A binder for this bacterial pepsin-like aspartate protease faced a mixed chemical problem. The site combined an exposed strand edge, whose backbone offered hydrogen bonds, with greasy patches and polar loops. Covering the hydrophobic surface risked burying polar groups without partners.

Target sequence: MGQYSSISTVFQPSKPLPPDTIIKAGYSPFPLMLYGLNIPVNISTASIFRQPNNPSPLPLKTISVMAHFDTGASITSIDIEIAKYLGLIPVGQSPSQTAAGIQIMPNYVIDISFPNTQLSSLKNLPIGSAKLNFKHGATNDPKNMGLLIGRNIMALWNIVWNGPTSSVFISD

Starting binder, a 66-residue minibinder: MTERERRRRLLRRYAKPIARQARALAREFLRSHAGGLDPADFRYDVHIEPMDEGDWFHVTVNIYRR

The starting design paired its second strand with target residues Y4 to S8 and laid its helix alongside. Every structure and binding outcome here was computed, not measured.

## Mutant 1: helix and both strands

The predicted verdict on R13Y, H47E, E49Q and R65E was reduced binding. On the helix, Y13 kept the arginine's hydrogen bond to the target's L17 backbone and added packing on P16 and P19, but binder Y14 lost P19. Strand residue E47 still met target N116, Q49 made no lasting contact, and E65 only grazed target M1. No single cause stood out.

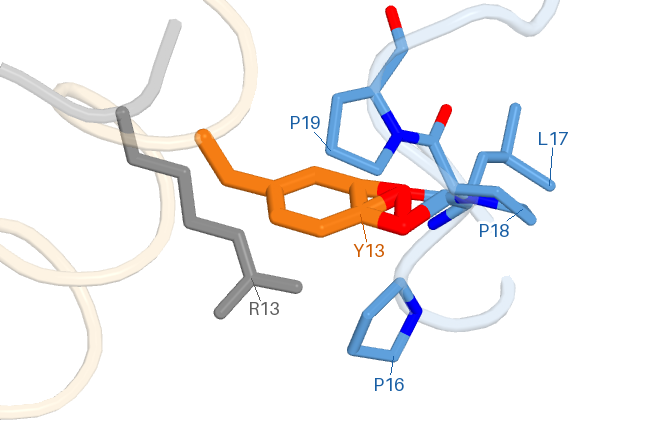
R13Y near target L17 and P19, with the old side chain gray, the new one orange and target residues blue. Here and below, any dashes link polar atoms that lie close in one sampled model; the text follows the consensus of the predictions, so the two can differ.

## Mutant 2: two helix positions

With Q21N and L30Y, the binder's predicted hold loosened. Q21 had rested against target I23 and G26 and hydrogen-bonded to the G26 backbone. The shorter asparagine bonded to the A25 backbone instead and gave up that packing, which the slight contact of Y30 with target Y4 and S5 may not have repaid.

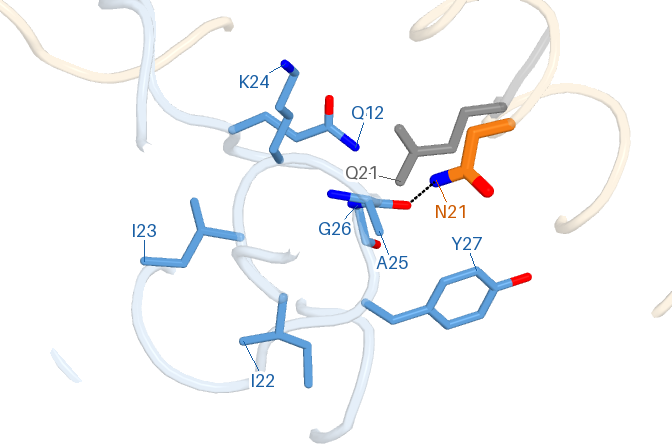
Q21N beside target I23, A25 and G26.

## Mutant 3: helix and pairing strand

Computationally, the binder carrying I18V, F29V, V59S and V61I bound far less favorably than the best design so far. No reliable pose emerged, so new contacts could not be read. Previously, I18 had covered target I22, F29 had covered Y4, V160 and F169, and V59 and V61 had paired with S8 and S6. Smaller helix side chains and serine's weaker strand preference were both plausible causes.

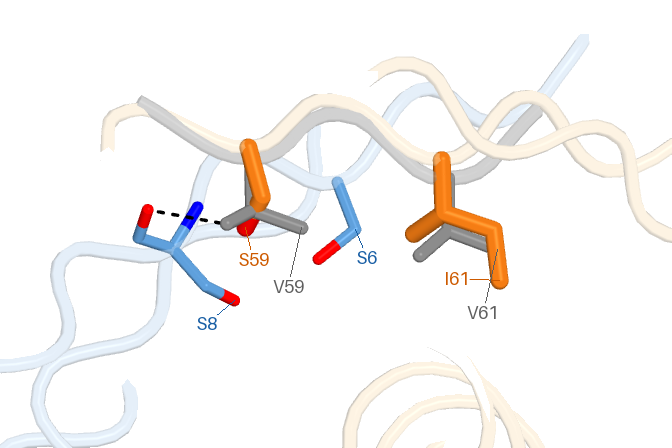
V59S and V61I with target S6 and S8.

## Mutant 4: the loop after the helix

L37R was predicted to be beneficial and was carried forward. The leucine had only brushed target Y4, and the arginine made no persistent contact, so direct interactions did not explain the gain. Farther away, binder D52 gained a hydrogen bond to the target's D141 backbone, and D55 gained packing on F11.

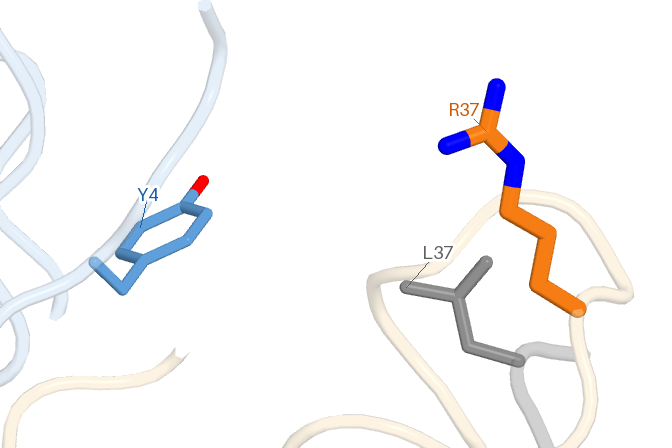
L37R near target Y4.

## Mutant 5: the start of the second strand

D55R was probably a neutral change, by the prediction, and was not kept. The aspartate had contacted target F11 through S14, whereas arginine retained only the backbone pairing with Q12. New hydrogen bonds from binder Y14 and G54 to Q12 may have offset the losses.

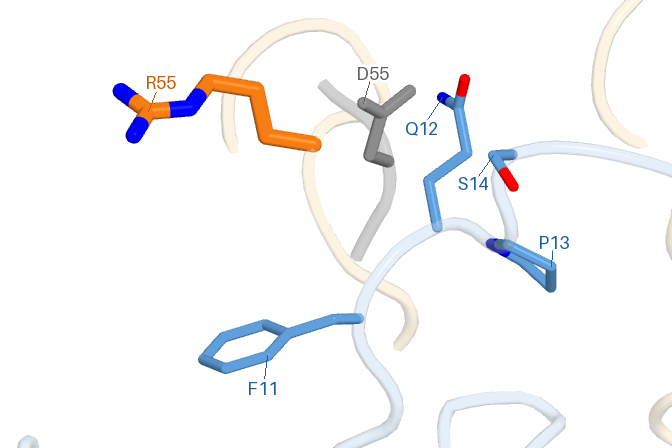
D55R beside target F11, Q12, P13 and S14.

## Mutant 6: along the second strand

Once D55R, W56T, T60I and Y64I were introduced, the binder was predicted to bind more tightly, and all four were kept. T56 preserved the tryptophan's contacts with target T9, F11 and Y35 but released V10 and P31. I60 settled against target N116 and T117, which threonine had scarcely reached, and I64 still met Q118. Threonine and isoleucine both favor strands, which may have helped. Since D55R alone had been neutral, the gain probably needed at least one of the others.

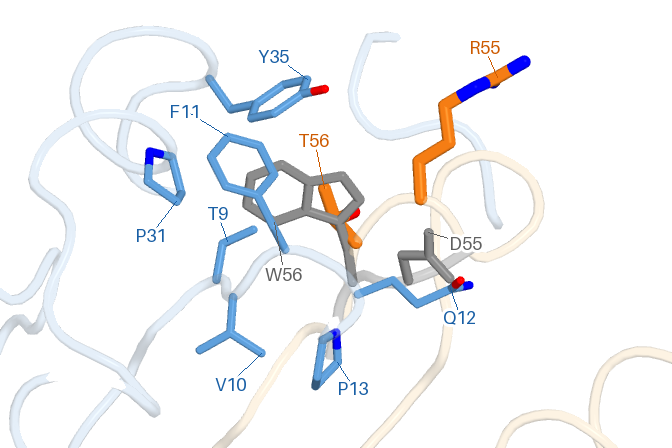
W56T and D55R near target T9, F11, Q12 and Y35.

## Mutant 7: one helix and three strand positions

The computed verdict on Q21I, F57S, V61M and N62Q was essentially unchanged binding, so none was retained. I21 traded target I22 for I23 and Y27. S57 and M61 preserved backbone pairing with target V10 and S6, and the serine hydrogen-bonded to Q12. Q62 lost the asparagine's bond to target S5 but still packed against and bonded to both T117 and Q118.

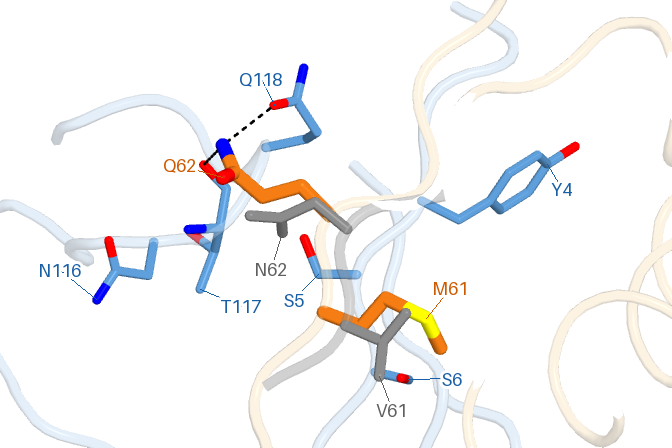
N62Q and V61M near target S5, S6, T117 and Q118.

## Mutant 8: helix and loop

With Y14V and A34M, the modelled grip weakened. Y14 had hydrogen-bonded to target Q12 and lain against Q12 and P13. Valine, short and lacking a hydroxyl, did neither, and binder G54 also lost its bond to Q12. These losses seemed to outweigh the new packing of M34 on target Y4.

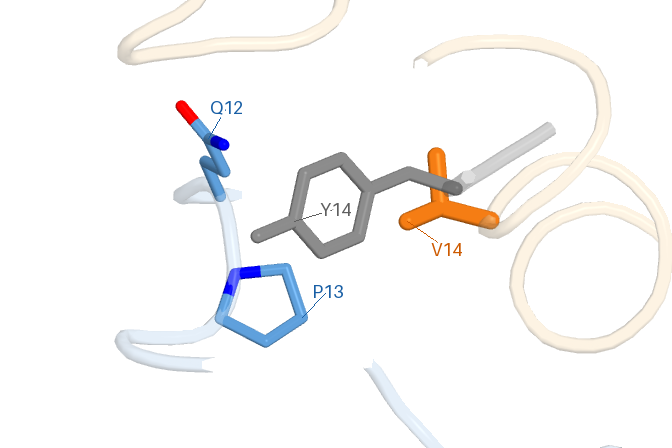
Y14V beside target Q12 and P13.

## Mutant 9: the margins of the interface

The binder carrying L10F, R20P, R37Q and F42Y compared unfavorably, in the prediction, with the best design so far. The old residues had touched the target lightly at most, and the new ones made no stable contact. Proline lacks the backbone NH that a helix needs, so P20 may have distorted the binder. Elsewhere, binder T56 lost target Y35.

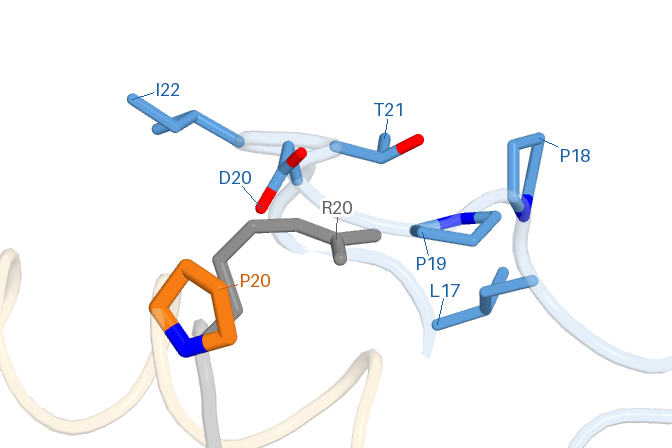
R20P near target L17, P18 and P19.

## Mutant 10: three aromatics and a serine

Together, I18Y, F29Y, R37F and V61S were predicted to be strongly detrimental. Y18 moved from target P13 to V10 and F11, Y29 kept the phenylalanine's partners, F37 met target M1, and S61 still paired with S6. The contacts did not explain so large a drop. A hydroxyl in the hydrophobic patch at position 29, or a less stable strand at 61, might have contributed.

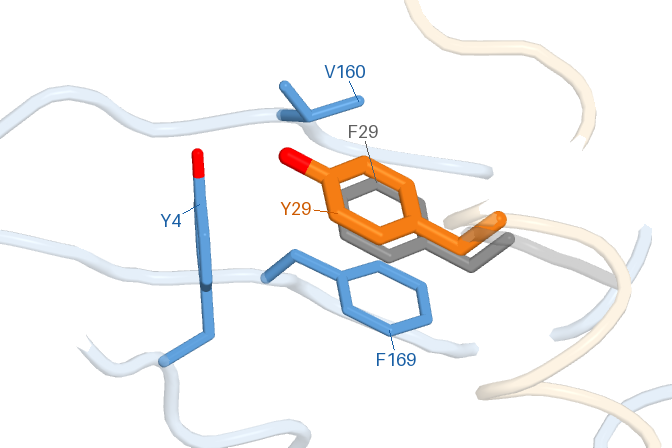
F29Y against target Y4, V160 and F169.

## Mutant 11: late in the second strand

N62T probably made a much worse binder, according to the prediction. Threonine kept the hydrogen bond to the target's N116 backbone and the packing on Q118, but lost the bonds to S5 and Q118 and the packing on T117. Mutant 7 had tolerated losing S5, so the shorter side chain's poorer reach across T117 and Q118 was the likelier cause.

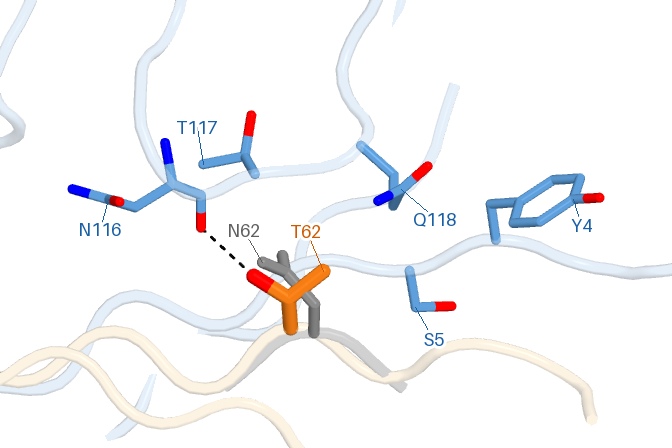
N62T among target S5, N116, T117 and Q118.

## Mutant 12: four polar replacements

Once Q21N, A24Y, R37T and R55T were made, the binder was expected to bind more loosely. N21 shifted from target I22 to I23, and Y24 gained packing and a hydrogen bond with target Y27. T37 made no lasting contact, while T55 still paired with target Q12. Binder Y14, however, lost Q12 and P13, possibly cancelling the gains along the helix.

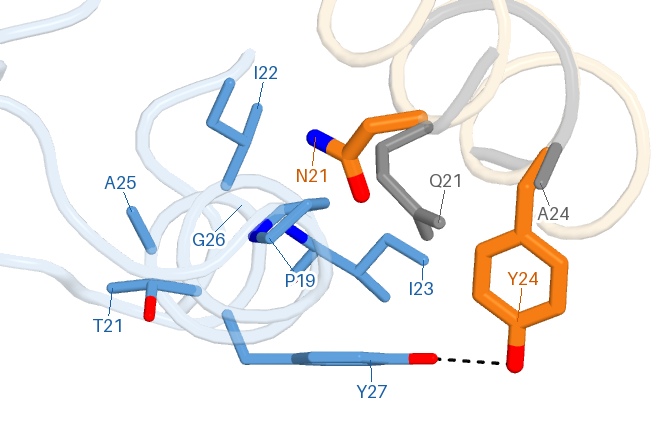
Q21N and A24Y near target I22, I23 and Y27.

## Mutant 13: two helix leucines

The predicted verdict on L25I and L30V was improved binding, and both were carried forward. I25 rested on target T165 as leucine had, and V30 merely brushed M1. Binder A34 and F42 now packed on target M1, and I63 gained a backbone hydrogen bond to Q118 as N62 lost one. This suggested a subtle reseating, attributable to neither substitution alone.

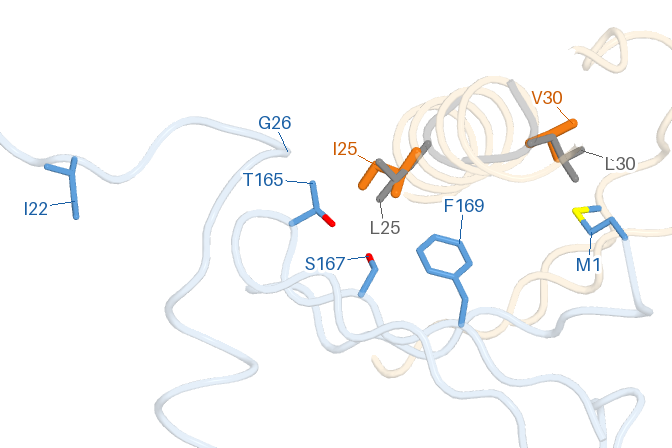
L25I and L30V near target M1, T165 and F169.

## Mutant 14: two glutamates

With F42E and R55E, the computed hold slackened. On the first strand, glutamate abandoned the phenylalanine's packing on target M1, a poor partner for a charge. E55 kept the backbone pairing with target Q12, but binder Y14 lost its Q12 hydrogen bond and P13 packing. Either substitution could have been responsible.

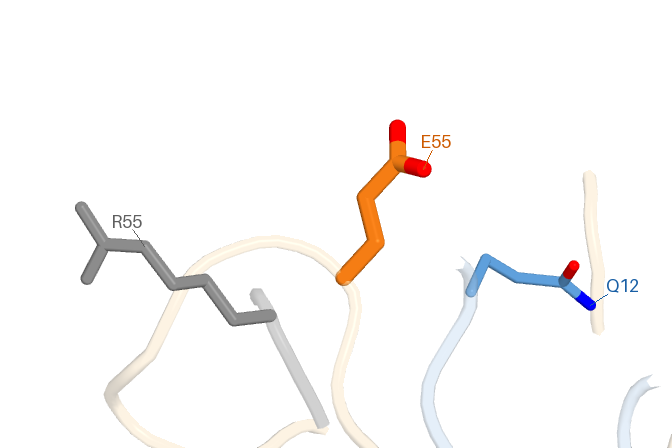
R55E beside target Q12.

## Mutant 15: two glutamines

Computationally, the binder carrying F57Q and N62Q fared far worse than the best design so far. Q57 kept its pairing with target V10 and added a hydrogen bond to Q12, while binder Y14 and G54 lost theirs. Q62 packed on target N116 and T117 but, unlike in mutant 7, made no hydrogen bonds and missed Q118. Glutamine's fit there apparently depended on its surroundings.

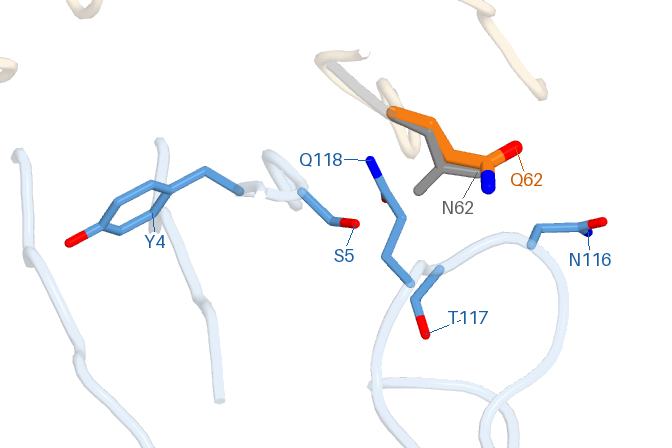
N62Q near target S5, N116, T117 and Q118.

## Mutant 16: the turn and second strand

D52L, T56K, I60T and I64S were modelled as detrimental. L52 packed against target A138, N140 and D141 but lost the backbone pairing with N140. K56 hydrogen-bonded to target Y35 but left T9, T60 barely reached N116 and T117, and S64 met Q3. Lost pairing and thinner strand packing plausibly shared the cost.

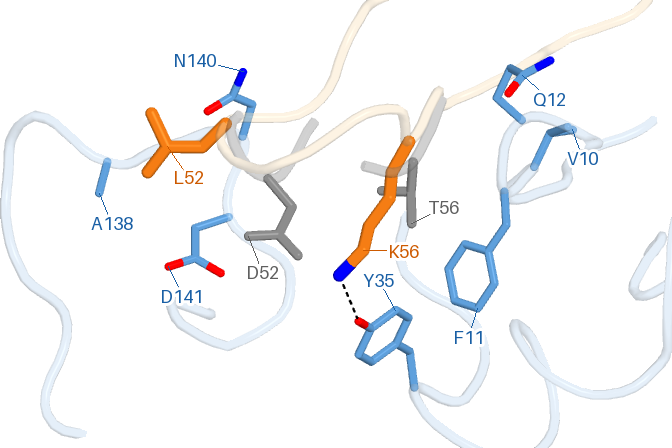
T56K and D52L near target F11, Y35, N140 and D141.

## What the predictions favor

The best design overall was mutant 13, carrying L25I, L30V, L37R, D55R, W56T, T60I and Y64I. It had a confidently modelled interface and was predicted to bind far better than the start.

Final binder: MTERERRRRLLRRYAKPIARQARAIAREFVRSHAGGRDPADFRYDVHIEPMDEGRTFHVIVNIIRR

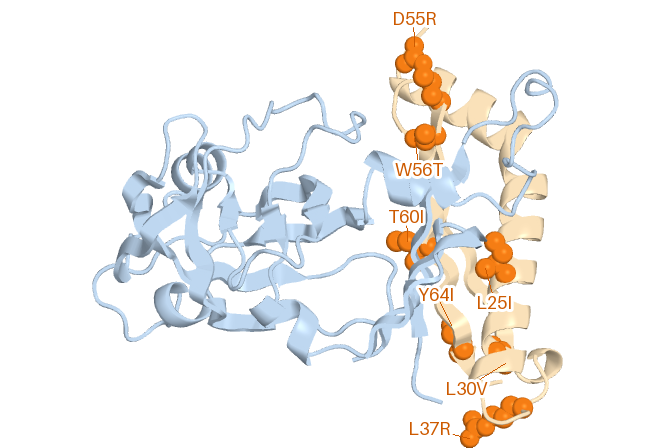
The final complex, with the target pale blue, the binder pale orange and side chains that differ from the start as orange spheres.

The predictions favored a continuous strand, with binder positions 55, 57, 59, 61 and 63 pairing with target Q12, V10, S8, S6 and Y4, and D52 pairing with N140. Strand-forming side chains suited it, including T56 against target T9, F11 and Y35, and I60 against N116 and T117. The clearest single preference was asparagine over threonine at 62, reaching across that same target loop.

On the helix, the favored designs kept F29 on target Y4, V160 and F169, an aliphatic residue at 25 on T165, and Y14 on Q12 and P13. Arginine beat leucine at loop position 37, without an evident partner.

Besides N62T, the changes to avoid were helix proline, serine at 59 or 61, charge at 42, and shrinking Y14 or F29, although these were tested only in combination. Extra contacts at the margins did not reliably improve predicted binding.